Side-chain edits to a nanobody against a Mariprofundus PH domain-containing protein

The surface covered by the binder was a helical face of a PH domain-containing protein from Mariprofundus, together with a neighbouring loop and strand. The binder was a nanobody of 120 residues, numbered here sequentially along the chain, as is the target. All structures and effects on binding described below were computed, and none was measured.

The target sequence was: MPESQSTFIWYHAENLNMSEMKKWLKLVKEQTGAECRLYVRRKEGKTTFMESYADISPATTMAIEGLAAAHPLFNGISRRAESFLRIDEL

The starting design was: QVQLQESGGGLVQAGGSLRLSCAASGSILSKNVMGWYRQAPGKQRELVAAIDSSGDIGYANSVKGRFTISRDNAANTVYLQMNSLKPEDTAVYYCNVRNIYRSGGSYNYWGQGTQVTVSS

The two are predicted to dock like this:
């Protein structure tokens, strides 16, 4: 049973083609089942993307990053993955 | 700064087994992910399996239940046990090592590959 873990993968990248990004996210869903919400921030001349995956297992995170490591879209792009447990009650 | 040497490929009949090995040498991060990828003619390189230095494992759906990845951290060596081989498993198999905390970047090294051919 997967824990309620969310994984956030962020990276600095300029000039990523959004058509290629859509193909990437489709591949991730097809190969791992994981659905991404994609975010971007542009600040101080830097563009940062964040892939957000709710409620996925550590094995799924490993698979996503394994796909990315071989994907030419991310050549020269350093992806950071961080995972958090969701807090439902405060 | 990191060299990867694959071995164990070859020709095998469908239903057979092979065991691949990959030894990493050079400046190896203690926290890393090692993995196996494959590339068939006319296709893109795809993930087969990955294992991190803590022993967490991910498999591609197409190989689950047939392939097993393992590693020897002291030897910086990763293995792929391939059972119930099918002709569609025919490919060049590549070993990879990367940073456990960052996918991509400068610490992302590949071997030269070893051919696996599965005859029908």
């Amino acid at each position: 049973m997967p824990e309620s873990q969310s994984t956030f993968i962020w990276y600095h990248a300029e000039n990523l083609n959004m058509s290629e990004m859509k193909k990437w996210l489709k591949l991730v869903k097809e190969q791992t089942g994981a659905e991404c919400r994609l975010y971007v921030r542009r600040k101080e001349g830097k563009t940062t993307f964040m892939e957000s995956y709710a409620d996925i297992s550590p094995a799924t995170t490993m698979a996503i990053e394994g796909l990315a490591a071989a994907h030419p879209l991310f050549n020269g792009i350093s992806r950071r993955a961080e995972s958090f447990l969701r807090i439902d009650e405060l | 700064q990191v060299q990867l040497q694959e071995s164990g490929g070859g020709l095998v009949q469908a239903g057979g087994s092979l065991r691949l090995s990959c030894a990493a040498s050079g400046s190896i991060l203690s926290k890393n992910v090692m993995g196996w990828y494959r590339q068939a003619p006319g296709k893109q390189r795809e993930l087969v399996a990955a294992i991190d230095s803590s022993g967490d494992i991910g498999y591609a759906n197409s190989v689950k239940g047939r392939f097993t990845i393992s590693r020897d951290n002291a030897a910086n060596t990763v293995y792929l046990q391939m059972n119930s081989l099918k002709p569609e498993d025919t490919a060049v198999y590549y070993c990879n090592v990367r940073n456990i905390y960052r996918s991509g970047g400068s610490y992302n090294y590949w071997g030269q590959g070893t051919q696996v051919t599965v005859s029908s």

In the starting model, the binder's Val33 (CDR1), Ala50 and Asp52 (CDR2) surrounded target Met62. Framework residues Tyr37, Leu47 and Trp110 covered the helix between target Ala63 and Ala70, with Tyr37 hydrogen-bonded to the backbone of Gly66. CDR3 reached across target Glu65 towards Ser78, Arg79 and Arg80.

Predicted binding, given Asp52→Asn in CDR2, stayed about level. The amide rested against target Met62 as the similarly shaped acid had, suggesting that the charge mattered little. Elsewhere some contacts were exchanged for others, and the starting design was retained.

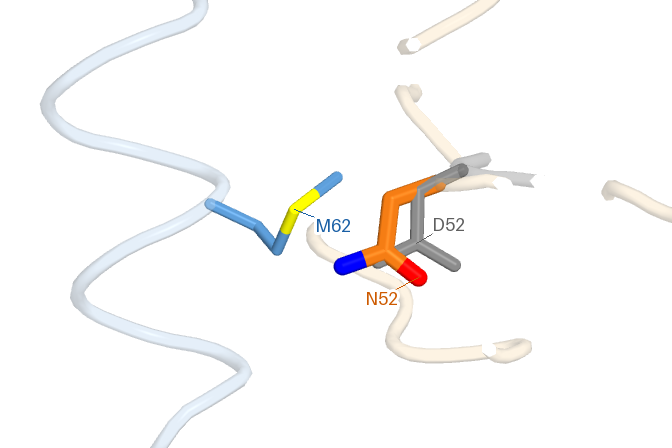
Asp52→Asn beside target Met62, with the old side chain in gray, the new one in orange and target residues in blue. Only one of the repeated predictions is pictured each time, with dashes for its possible hydrogen bonds; the description keeps to bonds found in a majority of the models.

With Arg102→Lys in CDR3, the binder was predicted to bind much as before. Lysine gave up the arginine's hydrogen bond to target Ser78 while keeping a positive charge near target Arg80. That bond apparently contributed little, and the edit was not kept.

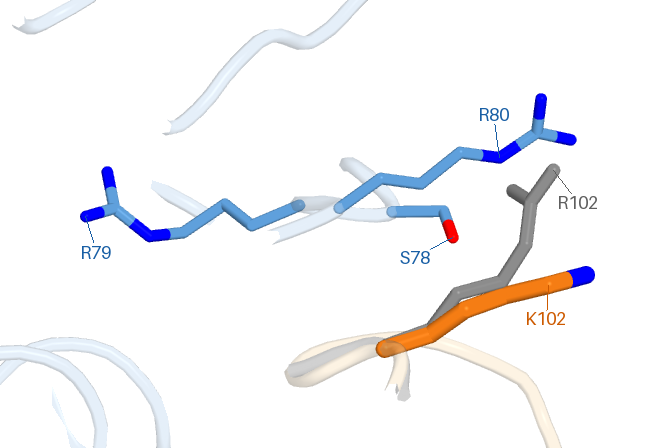
Arg102→Lys near target Ser78, Arg79 and Arg80.

Computed affinity following Arg102→Tyr was likewise essentially unchanged. Tyrosine removed both the hydrogen bond and the like charge near target Arg80, and only grazed Ser78 and Arg79. Neither replacement revealed a preference at this position, so arginine stayed.

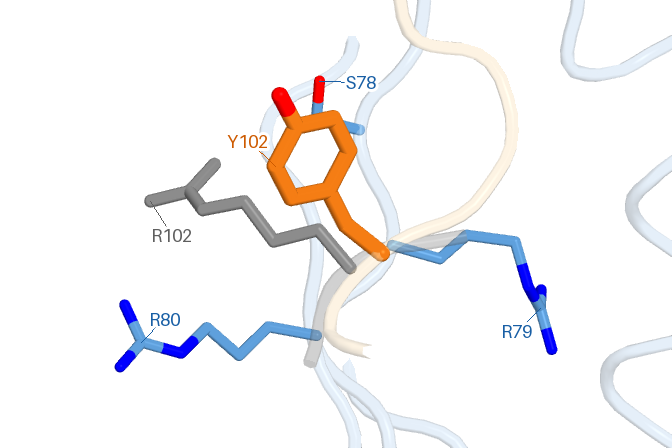
Arg102→Tyr near target Ser78, Arg79 and Arg80.

Given Asp52→Val, predicted binding dropped sharply. Aspartate had lain against target Met62, but the variant could not be placed reliably on the target. A hydrophobic residue might seem a natural partner for methionine, yet valine branches close to the backbone and lacks the polar end shared by aspartate and asparagine. Either difference may have disturbed CDR2, and the edit was discarded.

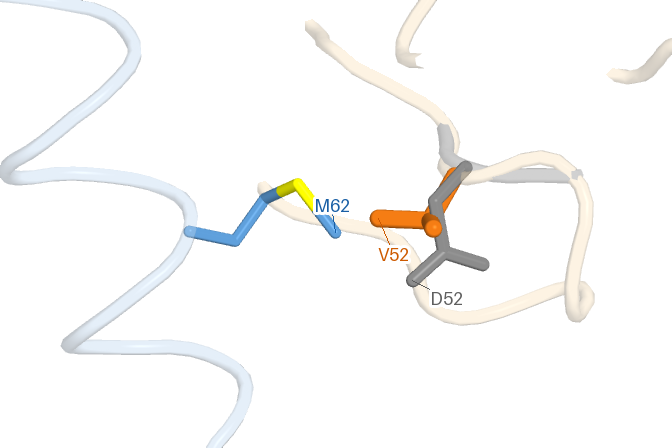
Asp52→Val beside target Met62, with the variant laid onto the earlier design's pose.

Carrying Asp56→Gln in CDR2, the binder was expected to bind more readily. Aspartate had scarcely reached target Met62, whereas glutamine packed against both Met62 and Pro58. A longer, uncharged side chain plausibly suited this nonpolar patch. The variant became the best design so far.

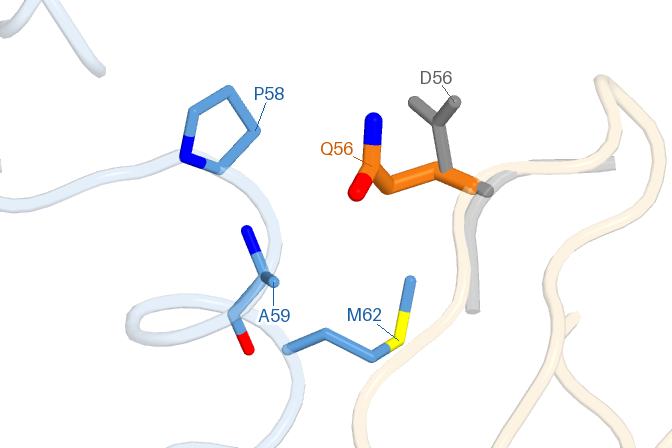
Asp56→Gln beside target Pro58, Ala59 and Met62.

Modelled affinity following Asp52→Ile, Arg98→Lys and Ser103→Tyr turned out far lower. Beforehand, Asp52 had touched target Met62, and the CDR3 residues Arg98 and Ser103 had both packed on target Glu65 and Ala69. Ser103 had also hydrogen-bonded to Glu65 and paired its backbone with that of Arg79. No dependable binding arrangement emerged afterwards. Isoleucine shares valine's branching, but the loss could not be assigned to any one edit, and all were dropped.

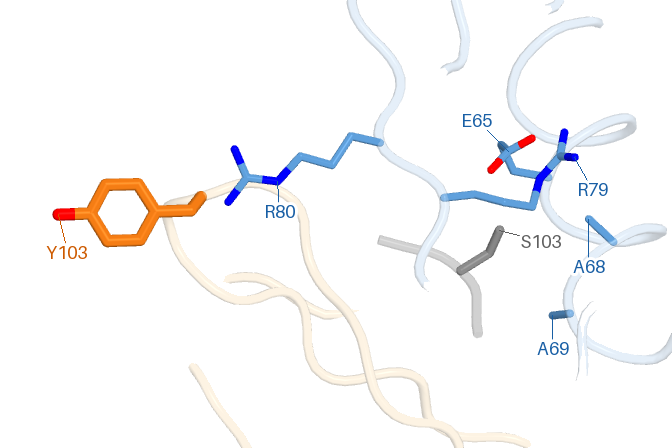
Ser103→Tyr near target Glu65, Ala69 and Arg79, with the variant laid onto the earlier design's pose.

Predicted binding, given Gln56→Tyr, Ser103→Gly and Gly105→Arg, fell steeply. Gln56 had covered target Pro58 and Met62, Ser103 had engaged Glu65 and Arg79, and Gly105 in CDR3 had just brushed Ile77 and Ser78. The variant's position on the target was too uncertain to read new contacts. Moving a glycine within CDR3 could have reshaped the loop, and the added arginine could have been repelled by the target's own, but neither idea was isolated. None of the edits was kept.

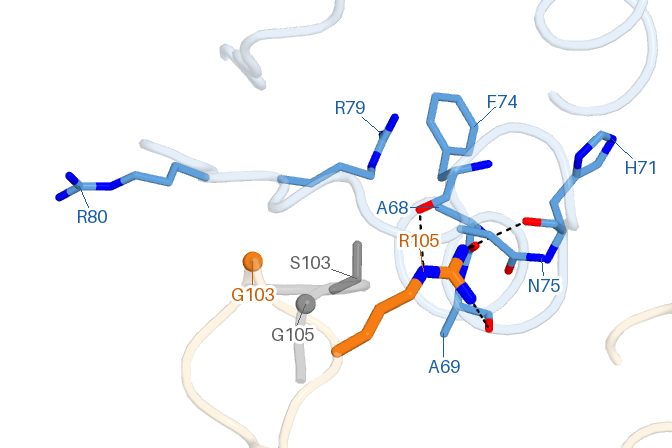
Ser103→Gly and Gly105→Arg near target Ala69, His71, Arg79 and Arg80.

With Asp52→Asn, Gly58→Phe and Ser106→Ala, the binder was predicted to bind far more readily. Gly58 in CDR2 had hardly touched target Ala59 and Met62, while the new ring packed on target Ala63, whose small side chain leaves room for a bulky partner. Asn52 remained against Met62, and position 106 in CDR3 made no lasting contact in either form. The binder's Arg98 gained a hydrogen bond to the backbone of Met62, and its Tyr101 paired with the backbone of target Ala81, although Gln56 lost its packing. Since Asp52→Asn alone had been neutral, the ring was an attractive explanation, but its addition was never tested separately. All three edits passed into the best design so far.

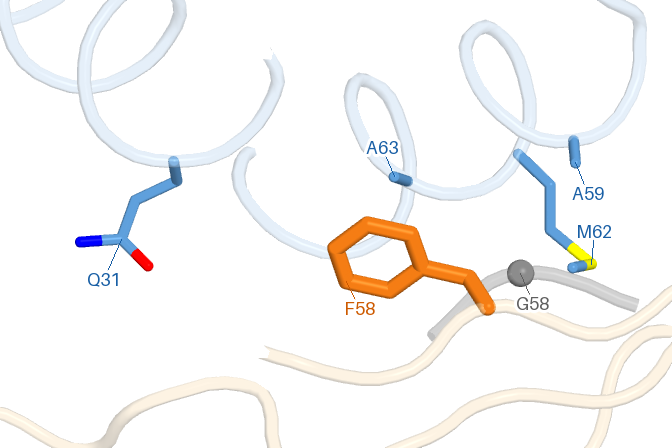
Gly58→Phe near target Gln31, Ala59, Met62 and Ala63.

Computed affinity following Tyr107→Thr in CDR3 turned out higher. Neither residue held a steady contact with the target, so the effect was presumably indirect, perhaps through the shape of the loop. Backbone pairing with target Ala81 passed from the binder's Tyr101 to Gly104, and Ser103 let go of target Glu65. In the framework, Gln44 and Arg45 came to rest on target Pro72 and Ala70, respectively. This variant became the best design so far.

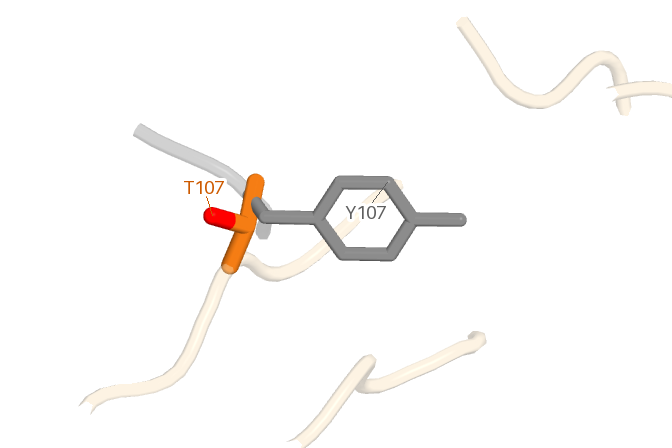
Tyr107→Thr, with no target residue close enough to be drawn.

Given Gly105→Pro, predicted binding dropped. Glycine had lightly touched target Arg79 and Arg80, whereas proline skirted Gly76, Ile77 and Ser78. The adjacent Gly104 lost its backbone bond to target Ala81, and a new hydrogen bond from the binder's Asn108 to the backbone of Ala69 evidently did not compensate. Proline's ring restricts the backbone and may have prevented the loop from lying along the target strand. Glycine was retained.

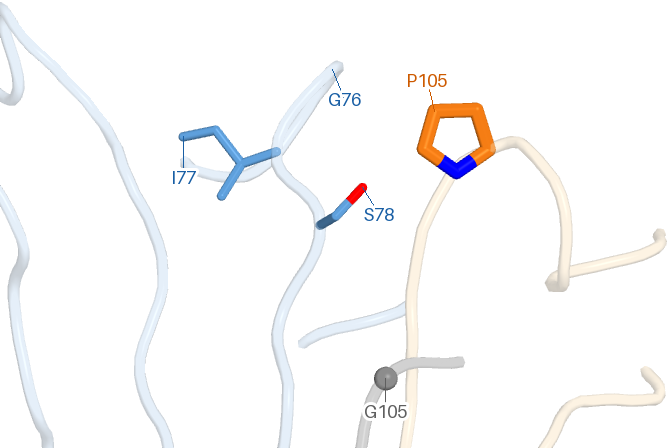
Gly105→Pro near target Gly76, Ile77 and Ser78, with the old binder laid onto the new pose.

Bearing Val33→Ile, Ile51→Leu and Gly105→Ala, the binder was expected to bind less readily. Position 33 still packed on target Met62, position 51 in CDR2 still only grazed it, and Ala105 made glancing contact with target Ser78 to Arg80. The binder's Trp110 lost its packing on target Ala69. These small changes did not clearly explain the decline, and the edits were set aside.

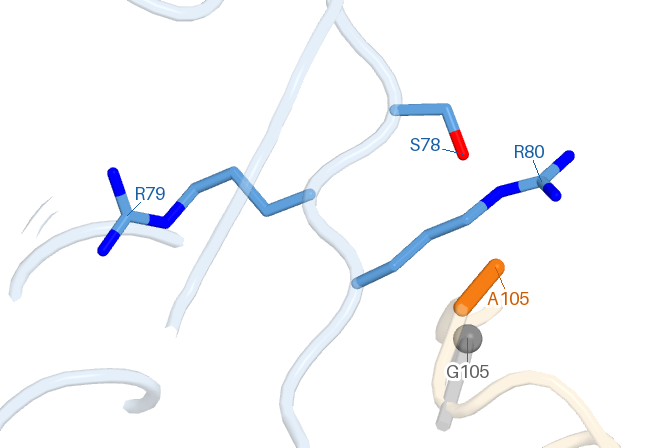
Gly105→Ala near target Ser78, Arg79 and Arg80.

Modelled affinity following Arg98→Met was about the same. Methionine could not reproduce the arginine's hydrogen bond to the backbone of target Met62, but it still packed against Glu65. This suggested that the long aliphatic portion of the side chain mattered more than its charge, even beside an acidic residue. Arginine was kept.

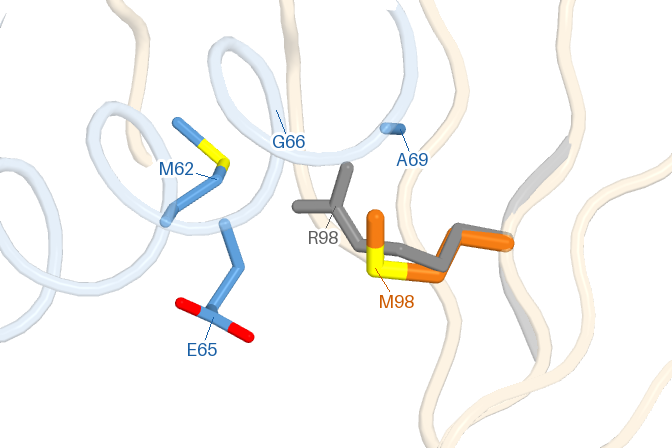
Arg98→Met near target Met62, Glu65, Gly66 and Ala69.

Predicted binding, given the reversion Gln56→Asp, stayed roughly level. Glutamine, by then back against target Pro58, gave way to an aspartate touching Ala59. The earlier advantage of glutamine thus seemed to depend on its surroundings, and may have faded once Phe58 was present nearby in the binder. Glutamine remained in place.

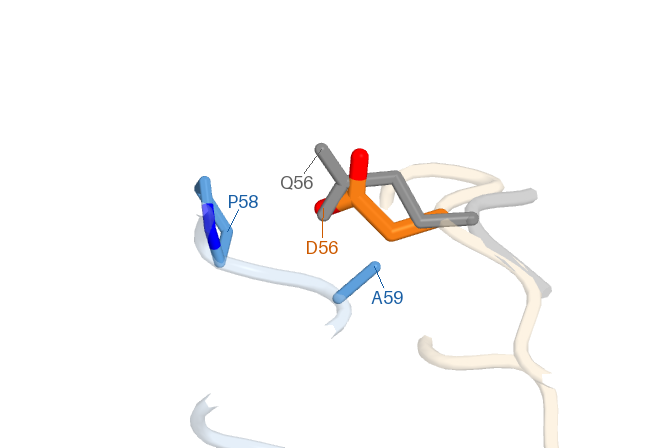
Gln56→Asp beside target Pro58 and Ala59.

With Arg98→Ala, the binder was predicted to bind far less readily. Alanine kept neither the bond to target Met62 nor the packing on Glu65. The framework also shifted, with Tyr37 losing its packing on target Gly66 and Ala70, Gln44 leaving Pro72, and Arg45 and Leu47 forming backbone hydrogen bonds to target Gln31. Taken with the tolerance of methionine, this implied that a long side chain here helped to seat the binder on the helix. The edit was rejected.

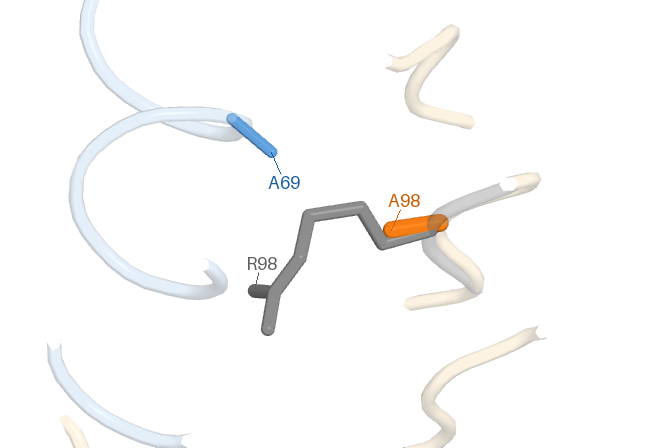
Arg98→Ala near target Ala69, with the old binder laid onto the new pose.

Computed affinity following Phe58→Trp showed little change. Both rings packed on target Ala63, so the site appeared to accept a larger aromatic group without rewarding it. Phenylalanine stayed.

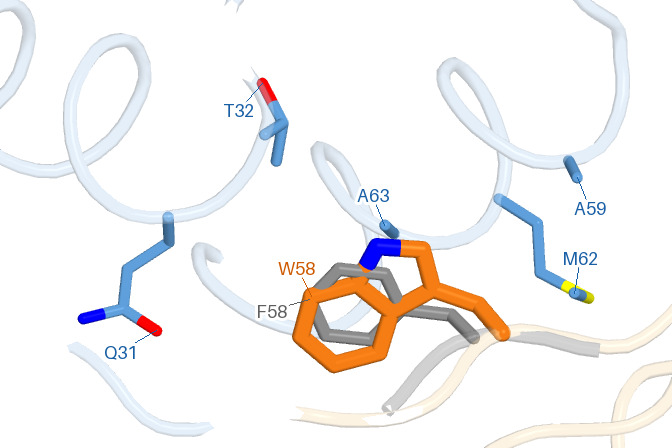
Phe58→Trp near target Gln31, Thr32, Met62 and Ala63.

Given Val33→Met, Ala50→Leu and Gln56→Tyr, predicted binding fell. Met33 and Leu50 packed on target Met62 as their smaller predecessors had, and Tyr56 exchanged Pro58 for Ala59 and Met62. The binder's Phe58 gained contact with target Thr32, but Arg98 lost its bond to Met62 and Trp110 left Ala69. The combined bulk may have crowded the target methionine, although no single edit could be blamed. None was carried forward.

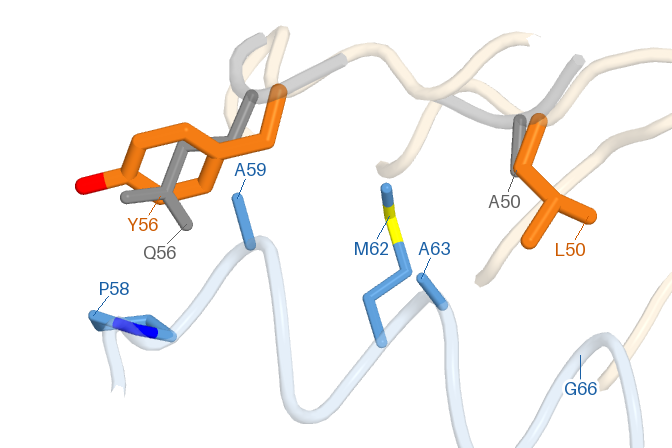
Gln56→Tyr and Ala50→Leu near target Pro58, Ala59, Met62 and Ala63.

Carrying Ser103→Asn, the binder was expected to bind much as before. Serine by this stage only brushed target Arg80 and Glu82, while asparagine packed on Arg80. The closer contact brought no evident benefit, and serine was retained.

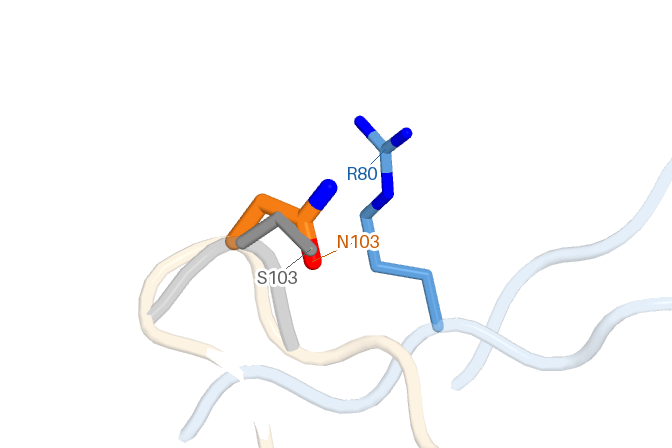
Ser103→Asn beside target Arg80.

The best design overall combined Asp52→Asn, Asp56→Gln, Gly58→Phe, Ser106→Ala and Tyr107→Thr. It was predicted to bind far better than the starting design, and its interface was modelled with confidence.

Its sequence was: QVQLQESGGGLVQAGGSLRLSCAASGSILSKNVMGWYRQAPGKQRELVAAINSSGQIFYANSVKGRFTISRDNAANTVYLQMNSLKPEDTAVYYCNVRNIYRSGGATNYWGQGTQVTVSS

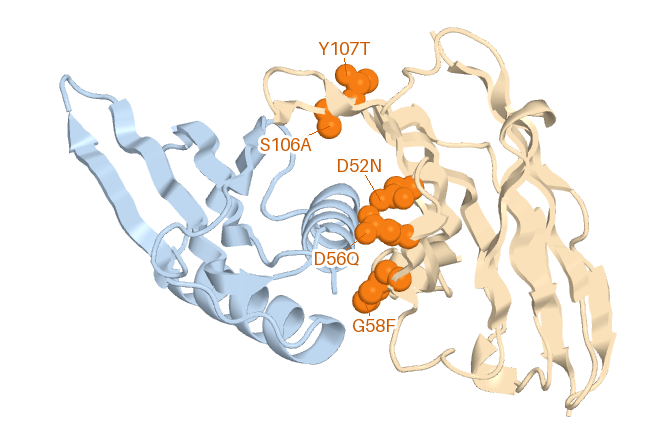
The final complex, with the target in pale blue, the binder in pale orange and the side chains that differ from the start as orange spheres.

Overall, the predictions favored a binder that fitted closely along the target helix from Pro58 to Ala70. Around target Met62, they favored the small Val33 and Ala50 together with aspartate or asparagine at binder position 52. Target Ala63 accommodated phenylalanine or tryptophan from position 58, and Glu65 was best met by a long side chain at position 98, either arginine or methionine. Framework residues Tyr37, Gln44, Arg45, Leu47 and Trp110 covered the target from Gly66 to Pro72, though they were never varied. In CDR3, the preferred arrangement had Gly104 paired with the backbone of target Ala81, glycine at 105 and threonine at 107. Position 102 tolerated the substitutions tried, as did 56 and 103 when changed singly in the final design. The predictions argued against valine at 52, alanine at 98, proline at 105 and the simultaneous enlargement of the side chains surrounding target Met62.